The starting design was a helical minibinder of 90 residues, modelled with its third and fourth helices lying against a terminase from a viral metagenome, or possibly one domain of that protein.

Target sequence: MQKIEERFLTLLRSNRLHAFYAAHRILDDIGTSVLYIAARELVSRARYLYITDTLEKAECANQMASQIVAVLDSRNQDVSELNADITKNLQMF

Starting design: MSERFSELKKEYIENARKMSPEEIKEAIREIVKEGIKEGLSKDELLVEYLDLSLSLADYLEEKGYEESFEEFMARFDLGFDVVKEELKKQ

A model of the two together, with the target as the first chain:
Amino acid sequence: MQKIEERFLTLLRSNRLHAFYAAHRILDDIGTSVLYIAARELVSRARYLYITDTLEKAECANQMASQIVAVLDSRNQDVSELNADITKNLQMF
Amino acid sequence: MSERFSELKKEYIENARKMSPEEIKEAIREIVKEGIKEGLSKDELLVEYLDLSLSLADYLEEKGYEESFEEFMARFDLGFDVVKEELKKQ
């Protein structure tokens, strides 16, 4: 594993409660490209978890993606596709 | 990444439970300073700090030590203040 994005994602998955709140503390300081890639992957993971695992885990991943999108939005990034996919996941749940 | 950076992180994980707030801050400061010497970017240092904090939580759980979520977050926030201080110096 090389890329910071992949490492960040691994950490977000390792302990839902601790990772969720600790990651939230640092999101404002993480670079935009890392955040975008992480959000994209979490949205996909949420859908995957809904199909293959539990709703609780799927909702957790989708919620983390939503927190990242809020930061990206505050930076005037185009989050329309991410938001649409997050909403689609919520409708499926 | 140097042996020293890895050793500082390991020492922190193994001893943080017994550290005072001031000892925690000093340990994190040394880790961040060493990471900066190694050429880690801001994003890399932030991810390293997250990794370190979660690894400590995993270590405590593995050893059977109880730590409330509030205790975890208090220690996280304490060290994160130091991370931000050191990054601003750059």

All structures and binding effects described here were predicted by computation, and none was measured at the bench.

On binder helix 3, Val47, Leu50 and Leu54 covered a largely nonpolar target surface that included Phe8, Leu11 and Ile26, while the binder's Glu48 and Asp51 formed salt bridges with target Arg7. From helix 4, Phe69, Phe72, Met73, Phe76 and Phe80 lined the target's stretch from Leu17 to Ile26. Each round made one or more swaps in the incumbent, the best binder so far.

The first round, Y49F, left the ranking about level. This helix 3 position made no steady contact with the target as either residue, which probably explained why its hydroxyl was dispensable. The starting design stayed.

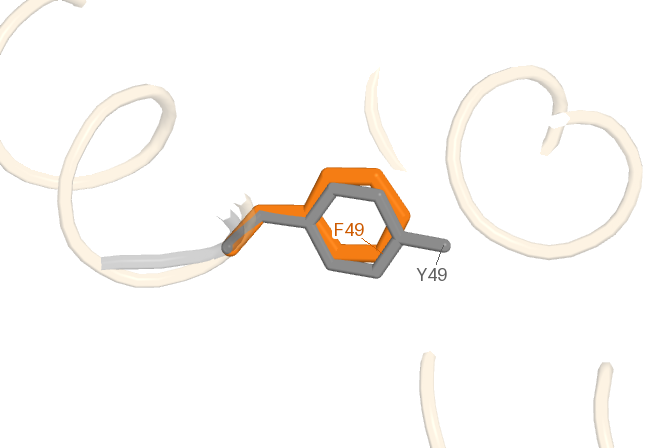
Y49F, with the old side chain gray and the new one orange; target residues, blue in close-ups, are too distant to appear here. The close-ups each come from a single predicted structure, whose polar contacts are dashed; the discussion ignores those that don't recur across predictions.

I36K and E85A together were predicted to be harmless. These positions, on helices 2 and 4, had no lasting hold on the target before or after, and the swaps were not kept.

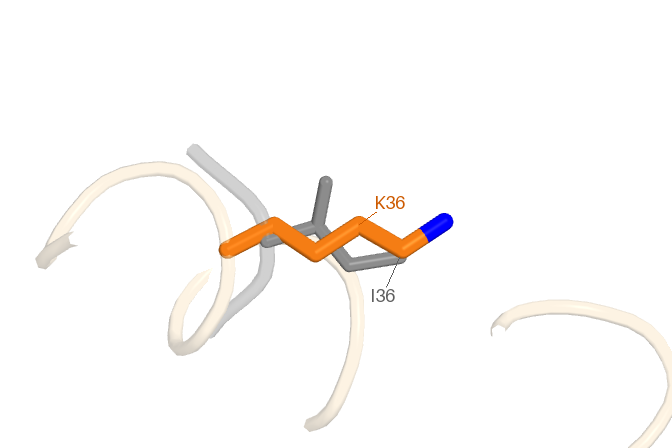
I36K, with no target residue near enough to draw.

M73F ranked lower. The methionine had rested against target Tyr21 and Arg25, and the new ring reached Ala22 as well, but binder Phe72 lost its own contact with that alanine. A rigid ring may have crowded an already aromatic face.

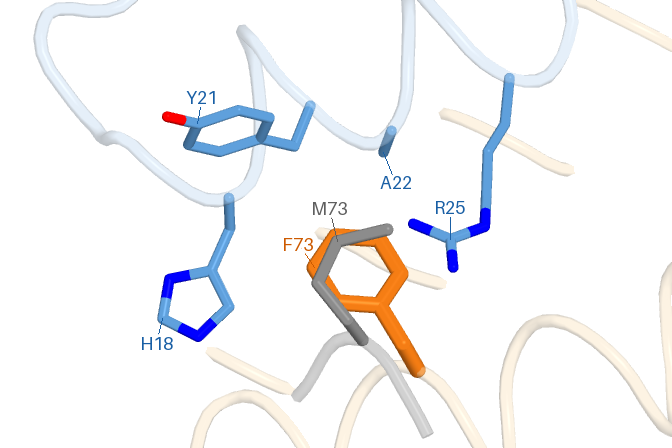
M73F beside target His18, Tyr21, Ala22 and Arg25.

The pair M73V and F80I was predicted to be tolerated, and was not adopted. Valine kept target Tyr21 but not Arg25, while isoleucine met target Ile26 as the phenylalanine had. Smaller nonpolar side chains seemed adequate in this pose.

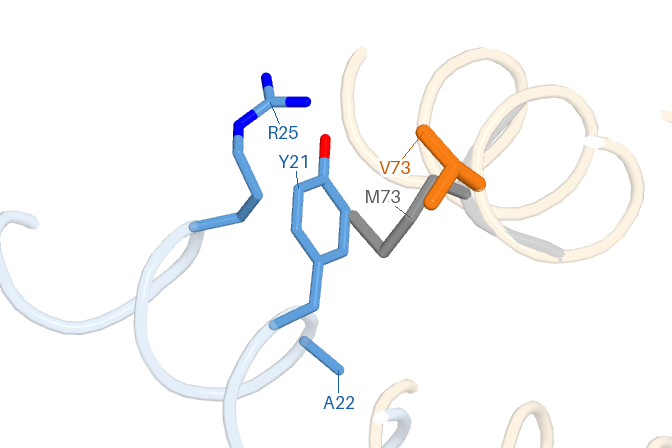
M73V near target Tyr21, Ala22 and Arg25.

L46M, on helix 3, brought a predicted loss. Both side chains lay against target Asp29 and Ile30, and binder Lys42 even gained a salt bridge to that aspartate, so the contacts did not explain the result.

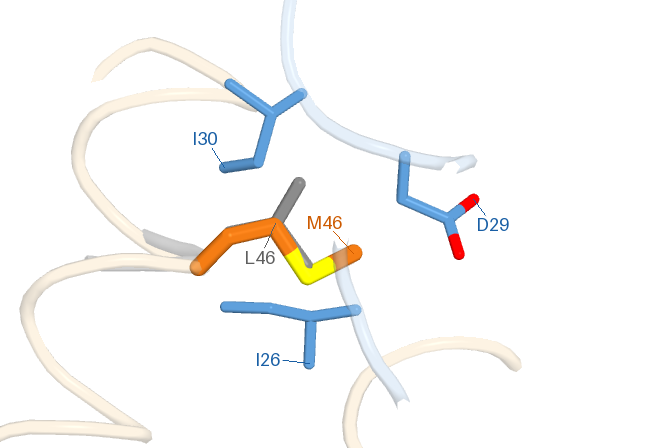
L46M with target Ile26, Asp29 and Ile30.

Combining L50D with F76Y was predicted to be severely damaging, and no reliable pose emerged. Binder Leu50 had nestled among target Phe8, Leu11, Ala22, Ala23 and Ile26, and binder Phe76 had covered part of the same patch. Burying a carboxylate there would probably be costly, although the two swaps were not separated.

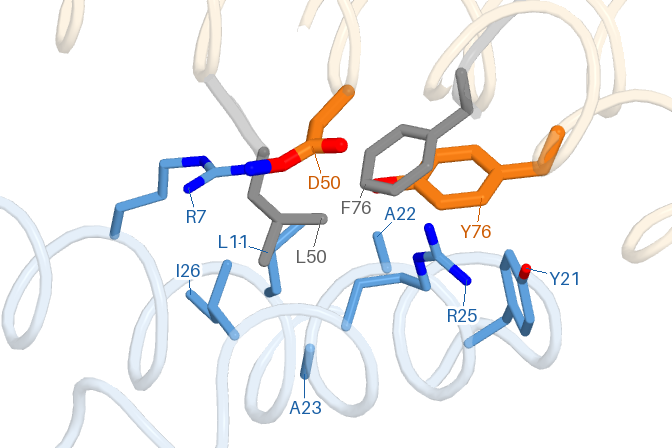
L50D and F76Y amid target residues including Leu11, Ala22 and Ile26.

E48D with L54N gave a predicted gain and became the incumbent. The shorter acid gave up its salt bridge to target Arg7, while position 54 exchanged packing against target Leu11, His18 and Ala19 for a hydrogen bond to Arg16. The binder shifted, bringing its Glu44 and Val47 to target Lys3 and its Asp43 to target Ile4. The new seating may have supplied the benefit, but neither swap could be credited alone.

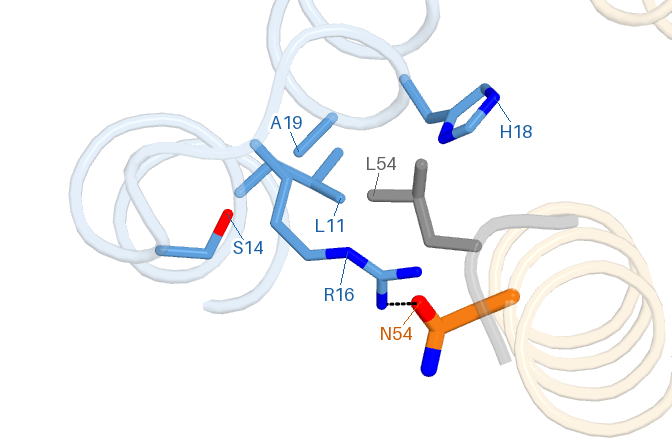
L54N with target Leu11, Arg16, His18 and Ala19.

L50Y ranked far below this new incumbent. In the shifted pose the leucine had touched target Arg7 and Ile26, and with tyrosine the binder could not be placed with confidence. The site apparently suited a compact aliphatic group better than a large ring with a polar tip.

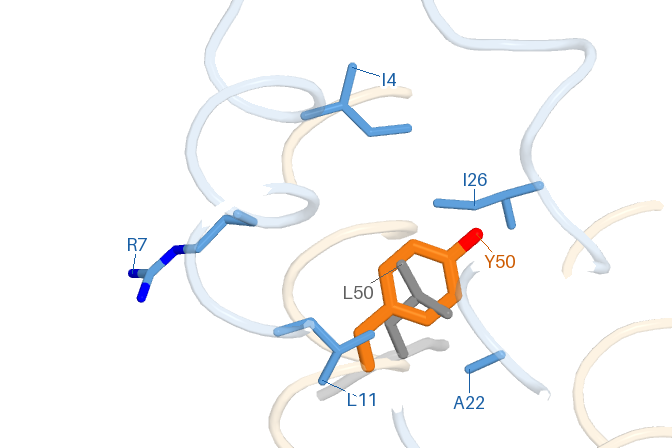
L50Y among target Ile4, Arg7, Leu11, Ala22 and Ile26.

With D58E and F80W, the design was predicted to bind far worse and lacked a dependable pose. Binder Asp58 had paired with target Arg16, and binder Phe80 had leaned on target Arg25 and Ile26. Both replacements were larger, and either might have disturbed the fit.

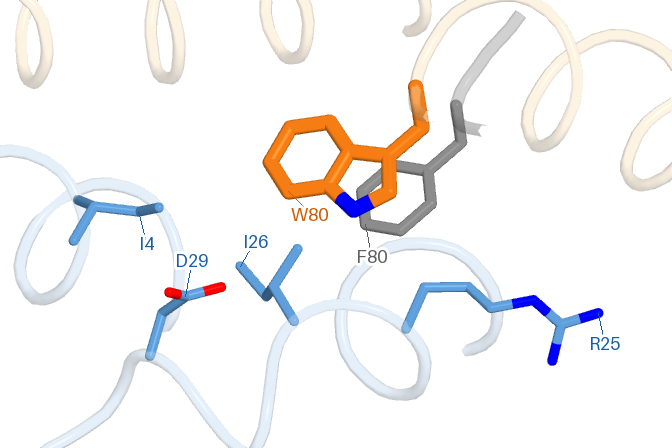
F80W near target Ile4, Arg25, Ile26 and Asp29.

D77W plus F80I produced a large predicted loss, leaving the pose uncertain. Binder Asp77 had made a hydrogen bond to target Tyr21 and a salt bridge to Arg25, a double role that tryptophan could not fill. Since F80I had been tolerated earlier, the missing acid was the likelier cause, though that earlier round had a different pose and partner swap.

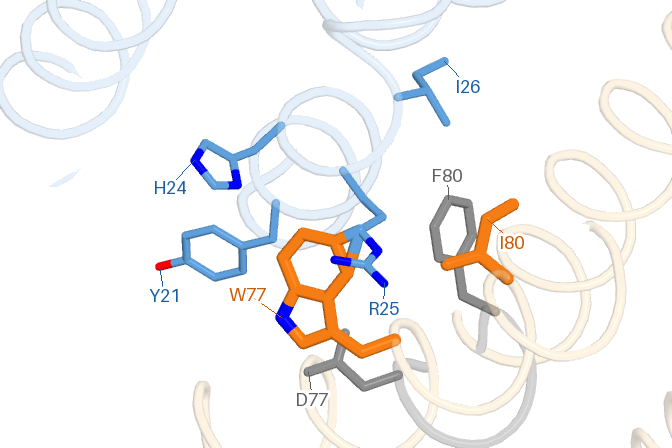
D77W and F80I beside target Tyr21, His24, Arg25 and Ile26.

L50K and F69L were together predicted to be very harmful, and yielded no trustworthy pose. One put a charge where leucine had met target Ile26 and the positive Arg7. The other removed a ring that had spanned target Leu17, His18 and Tyr21. Charge repulsion and lost packing were both plausible causes.

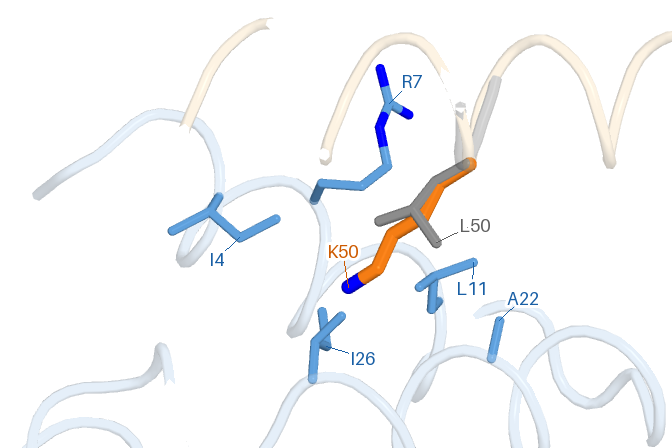
L50K laid onto the earlier design's pose, near target Arg7, Leu11 and Ile26.

The round with D51S and F80Y ranked lower. Serine reduced the salt bridge with target Arg7 to a hydrogen bond and touched Leu11. Tyrosine kept target Ile26, left Arg25 and hydrogen-bonded to Asp29. The binder also moved, giving up contacts with target Lys3 and Ile4, and the new bonds apparently did not repay these losses.

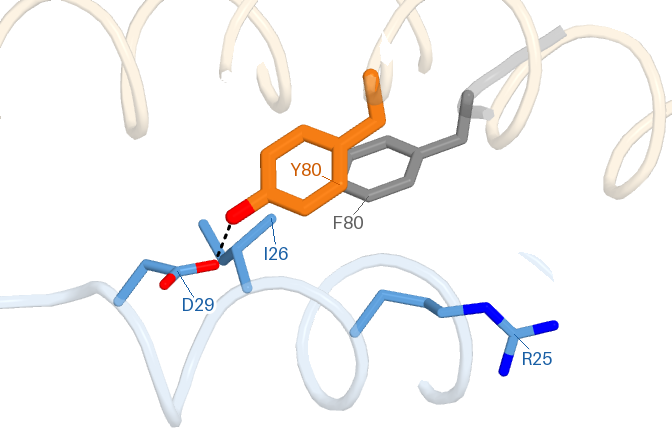
F80Y with target Arg25, Ile26 and Asp29.

M73K was predicted to be advantageous and was carried forward. Lysine lay against target Tyr21 as methionine had, a role suited to its long, flexible hydrocarbon stem. The larger differences were distant: binder Asp43 gained hydrogen bonds to the backbone of target Lys3 and Ile4, while binder Asn54, Asp58 and Glu61 all released target Arg16. That exchange may have been favorable, but the local contact did not explain how it arose.

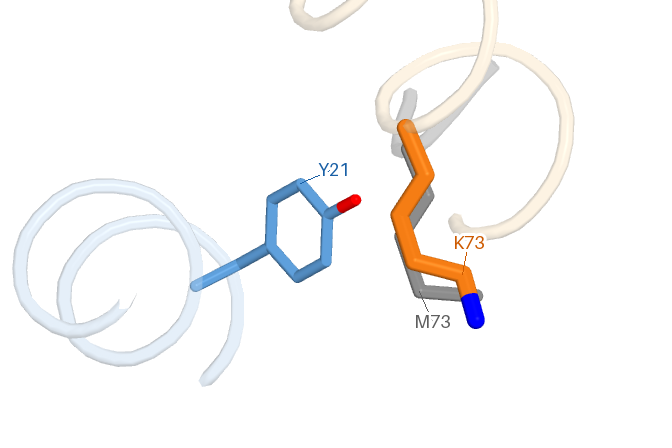
M73K beside target Tyr21.

K42F with D43E made no appreciable difference to the ranking, and the incumbent stood. Glutamate preserved the packing and backbone hydrogen bonds at target Lys3 and Ile4, suggesting that either acid could serve. Phenylalanine forfeited the salt bridge to target Asp29 and found no steady partner.

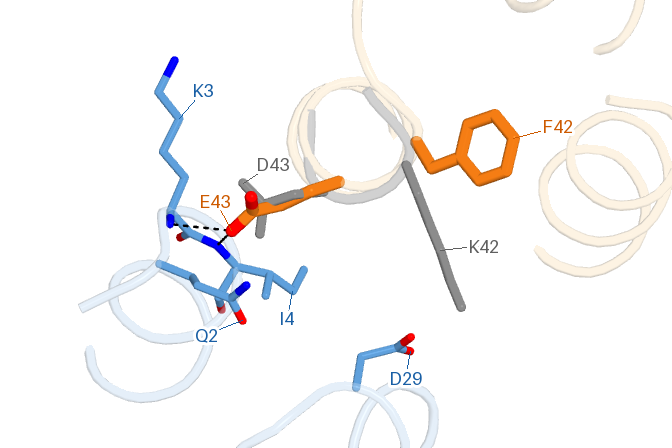
D43E and K42F with target Gln2, Lys3, Ile4 and Asp29.

F80K alone caused a large predicted loss. Lysine still reached target Arg25 and Ile26 and added a hydrogen bond to the arginine's backbone, but it set two positive charges close together. The pose shifted, and binder Asp43 lost its bonds to target Lys3 and Ile4, perhaps as a consequence of that repulsion.

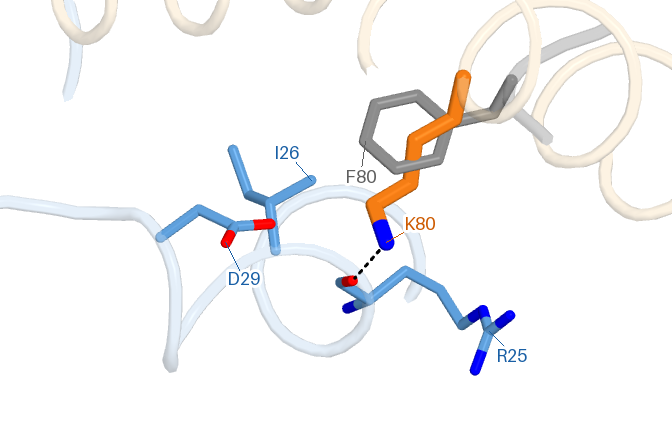
F80K near target Arg25, Ile26 and Asp29.

Pairing F76Y with F80R also ranked far lower. Tyrosine retained the old packing and bonded to the backbone of target Ala22. Arginine bonded to the backbone of target Arg25, but brought like charges together and lost target Ile26. The binder again shifted and its Asp43 lost the same backbone bonds. The resemblance to F80K pointed to position 80 without clearing F76Y.

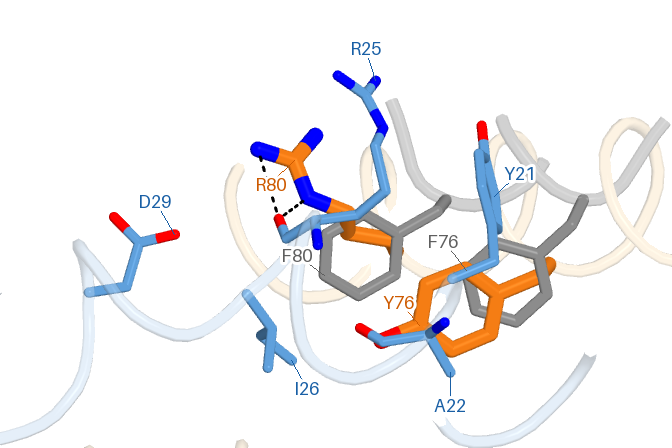
F76Y and F80R with target Tyr21, Ala22, Arg25 and Ile26.

K73H was predicted to bind far worse. Histidine still touched target Tyr21, but binder Phe69 and Phe72 both lost that residue, and a restored bond from binder Asn54 to target Arg16 did not compensate. As with M73F, a ring here seemed to disturb its aromatic neighbors.

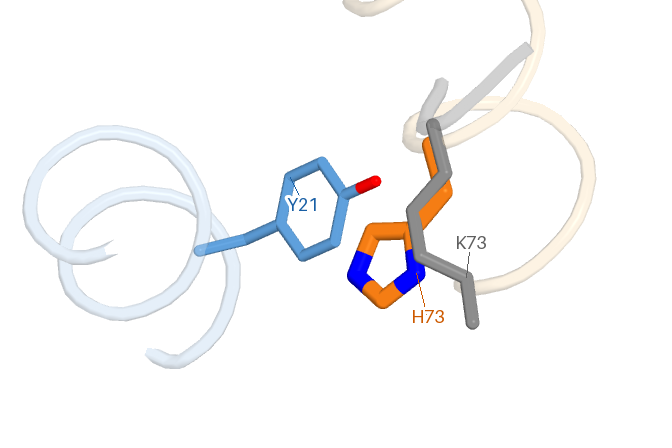
K73H beside target Tyr21.

The best design overall carried E48D, L54N and M73K. It ranked far higher than the start, and its interface was predicted with confidence.

Final design: MSERFSELKKEYIENARKMSPEEIKEAIREIVKEGIKEGLSKDELLVDYLDLSNSLADYLEEKGYEESFEEFKARFDLGFDVVKEELKKQ

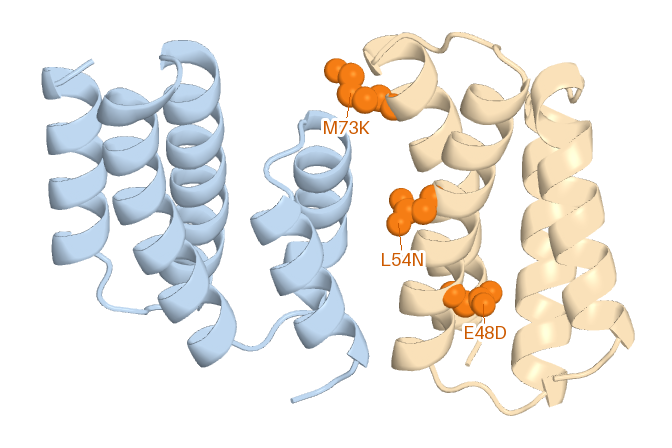
The final complex, with the target pale blue, the binder pale orange and the side chains that differ from the start as orange spheres.

Against this target, the predictions favored a nonpolar face bordered by complementary charges. On binder helix 4, Phe69, Phe72, Phe76 and Phe80 covered the target from Leu17 to Ile26. Binder Asp77 and Asp81 paired with target Arg25, and binder Lys84 with target Asp29. Position 73 did best with a non-aromatic side chain against target Tyr21, lysine above all. On helix 3, Leu46 and Val47 covered target Ile4, an acid at position 43 held the backbone of target Lys3 and Ile4, and binder Glu44 and Asp51 paired with target Lys3 and Arg7. Binder Asp48 and Asn54 were favored as a pair, though neither kept a steady target contact in the end.

The predictions disfavored rings at binder position 73, methionine at 46 and positive charge at 80, next to target Arg25. They also favored keeping Leu50: although it was not among the final contacts, every design that replaced it ranked far lower. Removing the acid at 51 or 77 looked costly, but was tried only alongside other swaps. An added hydrogen bond was no assurance of a predicted gain when it came with lost packing or a clash of charges.